Mutating a minibinder against a bacterial helix-turn-helix protein

The target is a bacterial helix-turn-helix domain-containing protein, represented by this sequence: MLTGIKLRANPTSDQKLVLSQWMGCARSIWNAKVDEERYYRTFARKYYPIGTYAPIDQKASQFKSKELTPWLYKCPSQIIRNSAVSWYQTYQKFMKGGCGRPKRKSKADRGSIHLTREVFRFDRCEDGNLRLFIGTKTNNIGYLSFKAHNKFEIPNSLYVRKERGQYYVLKDPLINRP

The starting design is a 65-residue minibinder: MEKIYETKIEKIKVKDGKIISLDFEKALFSAALIAMNALKRKGKSAEEIAEIMEKVSKKIERKRQ

The two are predicted to dock like this:
């Protein structure tokens, strides 16, 4: 079992709105990959050459269209990409027998975004506290207030999660609940 | 009462408040599905979704001219 750090975050009202929108985008991409795989496995079989594999990958660019899905462009592309990569990694584990087939996520599930180094930065203040900047230069929520512990090592990736109206920063993913 | 919403890039059939058939240009198929799912989650009816998709597809056609 992986041991991780889960820290309370205190976003502003404006930050909550943007984070919830980004979380919705990530869920939509995960669900789109689930639907895409099901389509290839079921209805698109007649379009595969006999004896070939479905073209399953970790790409997400096919879901973006300024006309059809303009709201996806408001989410940093790295977050969208990270959602599709996460789906693909779970799918690969499924194919090896390590877990079940990836399932659609509902709105009742916790909200979550996966942030790699391109979309977050930690700054240490003069008082020794850490500040966490989230987003890119042109598409960000600014500094997210959170309660850090004194020996916090800066990770290569992290999650921002929303559970029952509360926001958290997670350093190593934990599966603490069902 | 089957109604057909058709453009050069899509064809959507609606019957009895349900979408019973959909066909999209291959390059747009994935984006169209995620857009339609988002509209459904917002409570749009099958007819409203088909109308919106038809308007968007016409905009795409105009930009290609």
């Amino acid at each position: 079992m992986l041991t991780g750090i889960k820290l309370r975050a205190n976003p502003t009202s404006d930050q909550k709105l943007v984070l919830s929108q980004w979380m919705g985008c990530a869920r939509s991409i995960w669900n789109a990959k689930v639907d895409e795989e099901r389509y290839y496995r079921t209805f698109a079989r007649k379009y595969y050459p006999i004896g070939t594999y479905a073209p399953i990958d970790q790409k997400a660019s096919q879901f973006k269209s300024k006309e059809l899905t303009p709201w996806l462009y408001k989410c940093p592309s790295q977050i969208i990409r990270n959602s599709a990569v996460s789906w693909y990694q779970t799918y690969q584990k499924f194919m090896k027998g390590g877990c079940g087939r990836p399932k659609r996520k509902s709105k009742a599930d916790r909200g979550s975004i996966h942030l790699t180094r391109e979309v977050f930065r930690f700054d240490r203040c003069e008082d020794g506290n850490l500040r966490l900047f989230i987003g890119t230069k042109t598409n960000n929520i600014g500094y997210l207030s959170f309660k850090a512990h004194n020996k916090f090592e800066i990770p290569n990736s992290l999650y921002v999660r929303k559970e029952r109206g509360q926001y958290y920063v997670l350093k190593d993913p934990l599966i603490n609940r069902p | 009462m089957e109604k057909i919403y058709e453009t050069k890039i899509e064809k959507i059939k609606v019957k009895d408040g349900k979408i019973i058939s959909l066909d999209f240009e291959k390059a747009l198929f994935s984006a169209a599905l995620i857009a339609m799912n988002a509209l459904k989650r917002k409570g749009k009816s099958a007819e409203e979704i088909a109308e919106i998709m038809e308007k968007v597809s016409k905009k795409i056609e105009r930009k290609r001219q």

None of these binders has been made or tested; all structures and binding effects are computed. The starting design finds no definite place on the target. It is the first incumbent, meaning the best design so far, from which each mutant is made and against which it is judged.

Binder A32, in the first helix, has no assignable contacts. Is A32L a help, a hindrance, or neither?

Result: A predicted hindrance. The mutant has no reliable pose either, so contacts cannot explain the loss. Alanine stays.

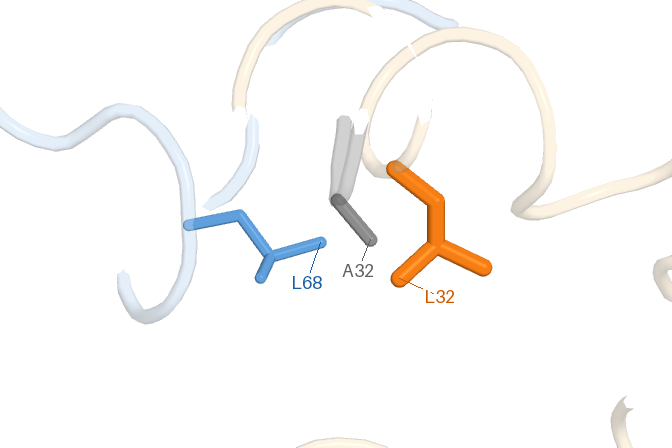
A32L beside target L68, with the old side chain gray, the new one orange and target residues blue. In every panel, a dashed line is a polar contact in that particular model; the text goes by what most predictions agree on, which may be fewer bonds.

Binder A31 and I34, in the same helix, also lack known partners. True or false: the mutant with A31F and I34P binds about as well as the incumbent?

Result: False; it is predicted to bind worse and is dropped. It remains unplaced. Proline may disrupt the helix, but the two effects cannot be separated.

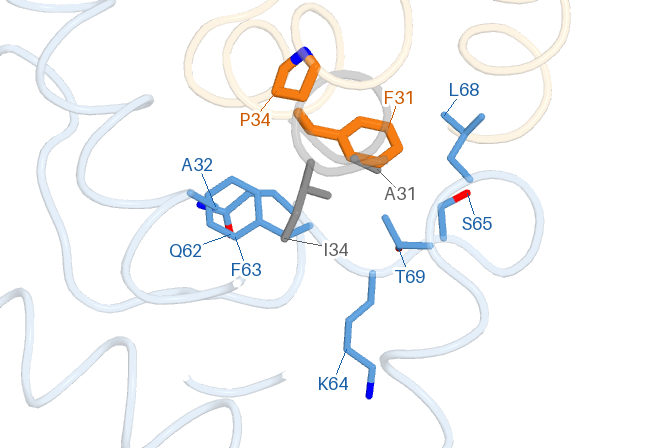
A31F and I34P with target Q62, F63, L68 and T69.

What would you expect from I34V, which trims one carbon from that unplaced isoleucine?

Result: Expect much stronger binding. The binder now settles into a definite pose, with V34 against target F63, T69 and W71. A nonpolar side chain plausibly suits this largely aromatic patch, though the contacts do not explain why so small a change matters so much. I34V is carried forward.

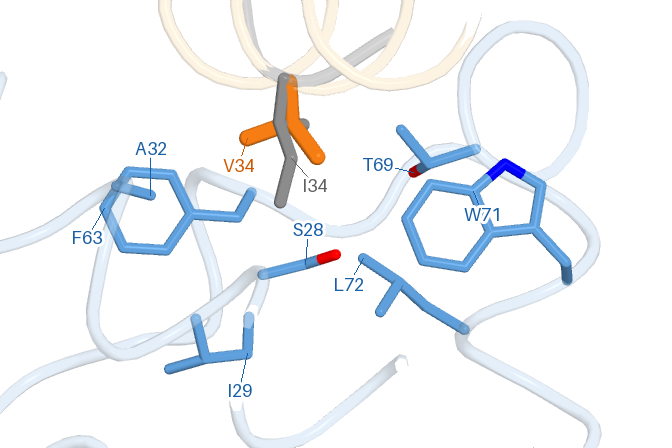
I34V among target A32, F63, T69 and W71.

V34D puts an acid where binder V34 meets target F63, T69 and W71. Does it make the binder stick better?

Result: No, predicted binding is far worse. The pose is lost, probably because burying a carboxylate strips away its water without offering a countercharge. Valine stays.

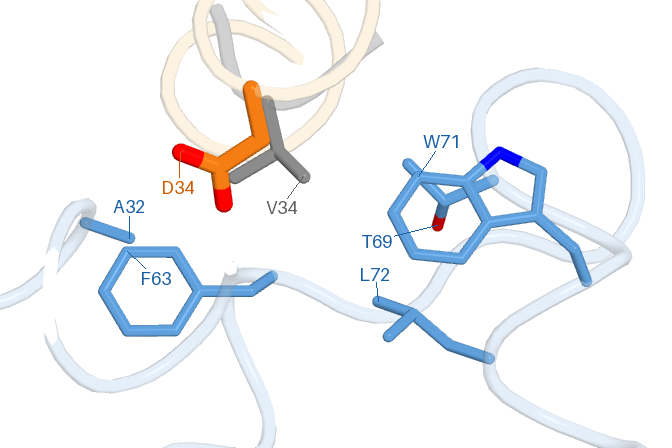
V34D laid onto the incumbent's pose, near target F63, T69 and W71.

In the binder's first helix, F29 grazes target Y53 and A35 rests against target L68. Do F29L and A35S together reduce affinity?

Result: Yes, computed affinity falls sharply, and the pair is discarded. The binder no longer docks reliably. Serine's hydroxyl may sit poorly against leucine, but this mutant alone cannot assign blame.

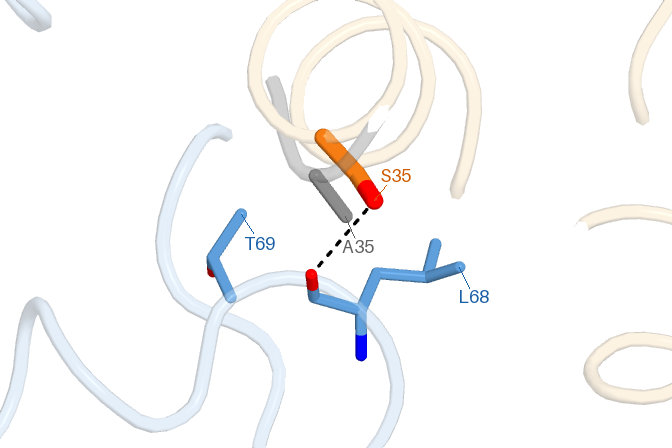
A35S beside target L68 and T69.

A35L enlarges the binder alanine that touches target L68. Would I regret ordering it?

Result: Probably; modelled binding gets far worse. No clear pose survives. Since leucine is nonpolar too, the likely trouble is bulk where the helix lies close to the target. A35 is retained.

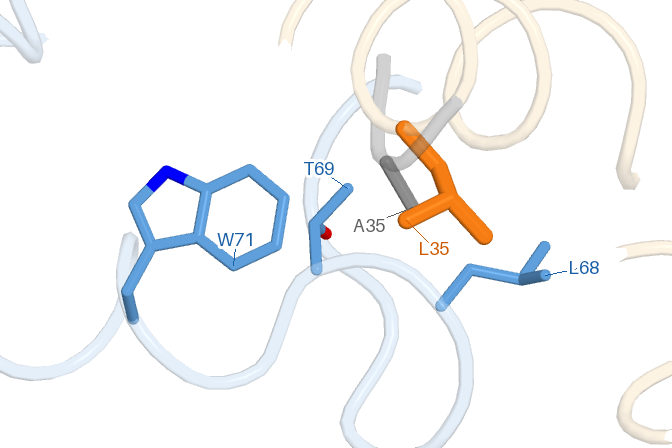
A35L with target L68, T69 and W71.

Binder A31 nestles against target F63 and L68, and its backbone hydrogen-bonds to that of target Q62. What is your verdict on A31Q: help, hindrance, or neither?

Result: A large predicted hindrance, so alanine stays. The binder loses its footing, which suggests that a long polar side chain cannot fit where the two backbones meet.

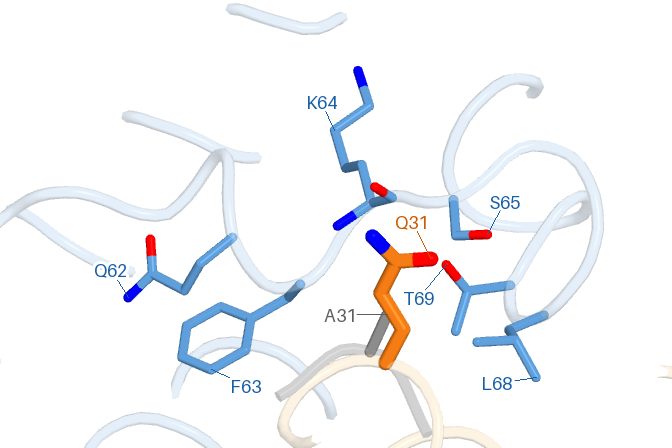
A31Q laid onto the incumbent's pose, near target Q62, F63 and L68.

Binder L28 and A35, both in the first helix, share target L68 as a partner. True or false: L28F with A35L leaves binding about equal?

Result: False; predicted binding is far worse, and neither is kept. Both new side chains touch target L68, and L35 reaches target W71, but the binder shifts and its V56 loses target E67. The added bulk seems to push it out of position, so a new contact need not be a gain.

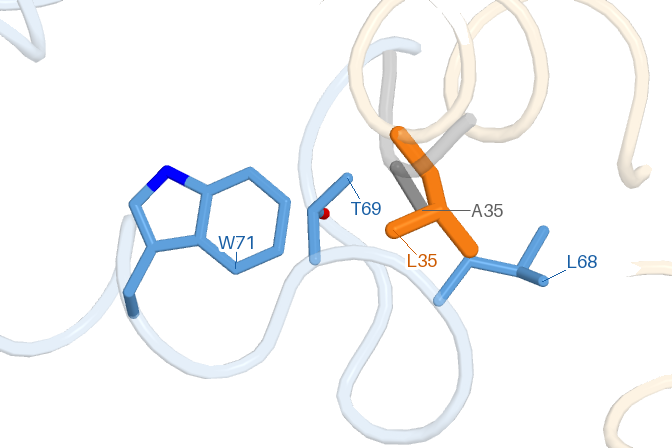
A35L in the double mutant, with target L68, T69 and W71.

Binder A27, in the first helix, has no lasting contact, while F29 only brushes target Y53. What would you expect from A27R with F29L?

Result: Expect roughly unchanged binding; the incumbent stands. Binder R27 finds no steady partner and L29 just reaches target Y39, so both seem peripheral in this pose. That points toward A35S as the problem in the earlier pairing with F29L.

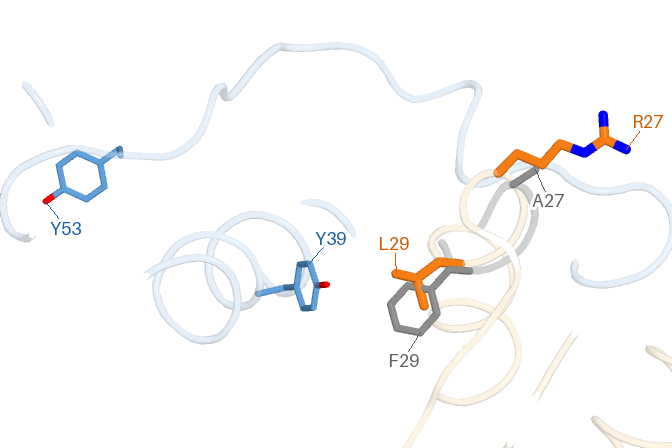
F29L and A27R with target Y39 and Y53.

In the first helix, binder K26 lies against target Y53, and V34 against target F63, T69 and W71. Do K26R and V34A make the binder stick better?

Result: No, computed binding is much worse, and both are dropped. The placement becomes uncertain. Alanine may be too small to fill the aromatic patch, although K26R could contribute.

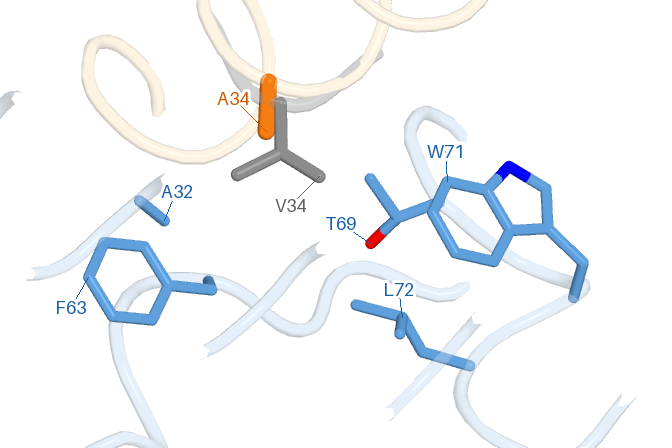
V34A laid onto the incumbent's pose, near target F63, T69 and W71.

V34L offers target F63, T69 and W71 a longer side chain in place of valine. Does it reduce affinity?

Result: No, predicted affinity is about the same. Leucine keeps those partners and adds target A32, so the patch apparently accepts a larger aliphatic residue without rewarding it. The incumbent keeps V34.

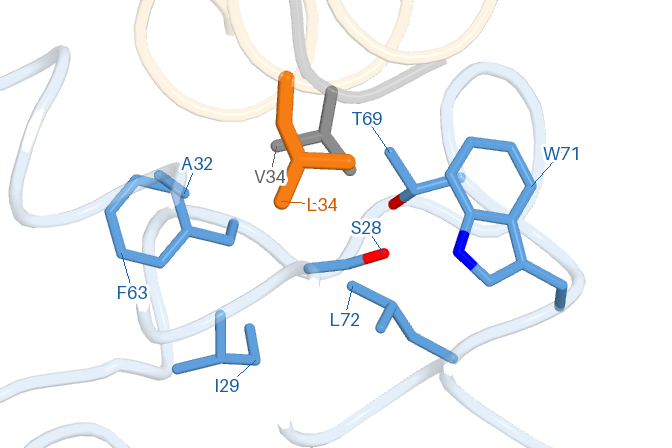
V34L among target A32, F63, T69 and W71.

F29T replaces the binder ring that skims target Y53 with a small polar side chain. Is it an order I would regret?

Result: Probably; predicted binding gets worse, and F29 stays. Threonine makes no consistent contact. Leucine was tolerated here alongside A27R, so the cost may lie in lost nonpolar surface or in threonine's poorer fit to a helix.

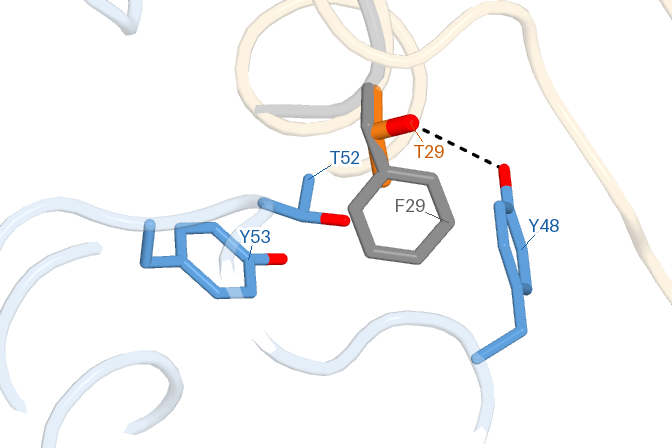
F29T with target Y48, T52 and Y53.

Binder L22, on the third strand, has no regular partner, and K26 leans on target Y53. Are L22Y and K26P together a help, a hindrance, or neither?

Result: A predicted help, and both join the incumbent. Y22 lies against target Y39, with a backbone hydrogen bond to it, while P26 has no steady contact. Binder S30 gains hydrogen bonds to target E36 and Q62, and binder L33 meets target D35. Binder V34 loses target F63, but binder R41 is no longer near the like charge of target R27. The gain may come from this broader resettling, and neither mutation can claim it alone.

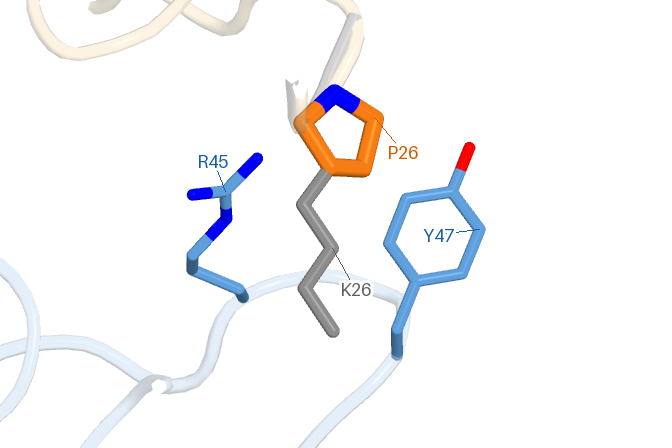
K26P with target R45 and Y47, the old binder laid onto the new pose.

Binder R41, in the first helix, hydrogen-bonds to target S28, and I60, in the second, presses on target E67 and L68. True or false: R41Y with I60K binds about as well as the incumbent?

Result: False; it is modelled to bind far worse and is set aside. No dependable pose remains. Losing arginine's hydrogen bond, placing a charge against target L68, or both could be responsible.

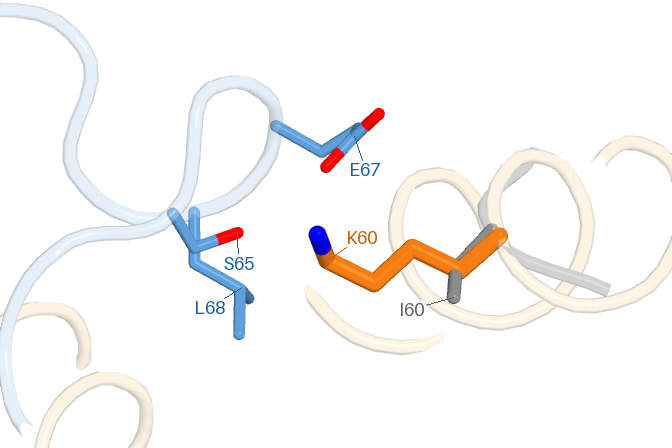
I60K laid onto the incumbent's pose, near target S65, E67 and L68.

Binder F29 now contacts target E36 and Y39, while V56, in the second helix, contacts target E67 and L68. What would you expect from F29L with V56I?

Result: Expect stronger binding; both are carried forward. Each keeps its partners, and L29 adds target Y40. Binder D23 gains a hydrogen bond to target Y39, and binder L33 reaches target A32. Leucine may fit better among the tyrosines in this pose, and isoleucine may fill its space more fully, but their shares are unknown.

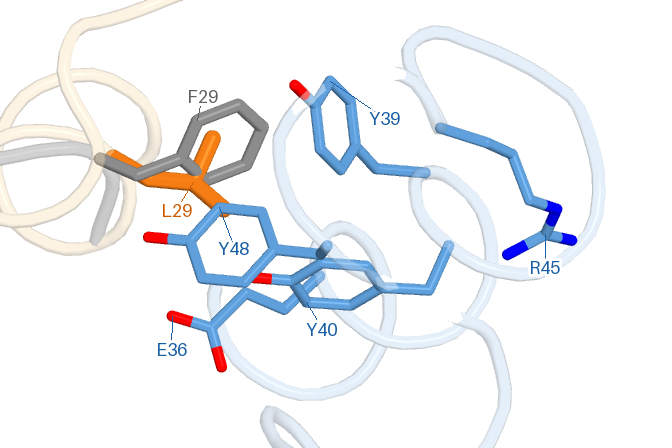
F29L with target E36, Y39 and Y40.

Binder V34 now touches only target T69, and K58, in the second helix, has no stable contact. Do V34I and K58E make the binder stick better?

Result: No, predicted binding stays roughly where it was, and the incumbent holds. I34 meets target A32, F63, T69 and W71, but binder L33 loses target A32, and E58 finds no partner. Isoleucine, the starting residue, now seems acceptable, which suggests that valine's earlier advantage depended on the surrounding design.

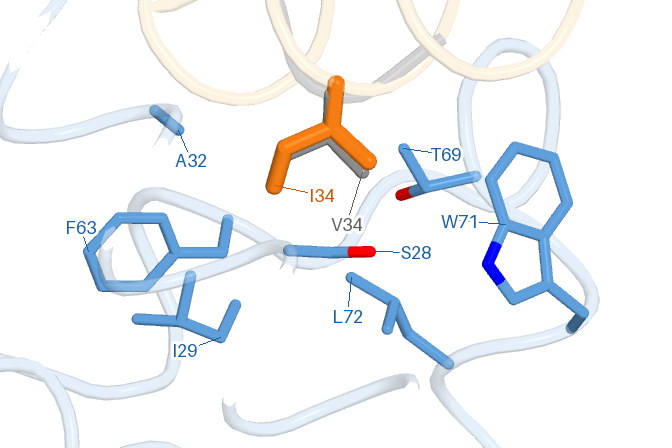
V34I among target A32, F63, T69 and W71.

The best design overall carries L22Y, K26P, F29L, I34V and V56I. It has a confidently modelled interface and is predicted to bind far better than the start. Its sequence is: MEKIYETKIEKIKVKDGKIISYDFEPALLSAALVAMNALKRKGKSAEEIAEIMEKISKKIERKRQ

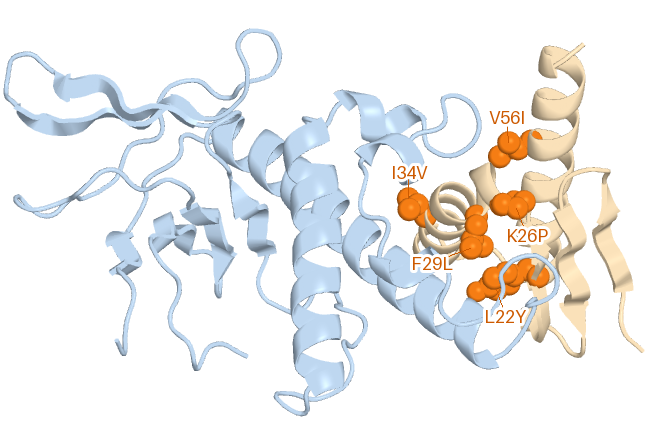
The final complex, with the target pale blue, the binder pale orange and side chains that differ from the start as orange spheres.

What, then, does this target want from a binder? The predictions favor a helix lying close against target F63, L68, T69 and W71. That calls for small alanines at binder positions 31 and 35 and a medium aliphatic residue at 34: valine, or in some settings leucine or isoleucine. Binder A38 meets target W71, while nonpolar M53, I56 and I60 from the second helix cover target L68.

Around target Y39, the favored combination is an aromatic Y22, a hydrogen-bonding D23 and a nonpolar L29, with P26 alongside. Polar links complete the modelled interface: binder S30 to target E36 and Q62, binder N37 to target D35, binder R41 to target S28, and a salt bridge from binder K63 to target E67. None of these links was probed on its own.

The predictions disfavor a negative charge at binder position 34, bulk at 31 or 35, and threonine at 29. On the weaker evidence of paired mutations, they also argue against proline or alanine at 34, serine at 35, and R41Y combined with I60K.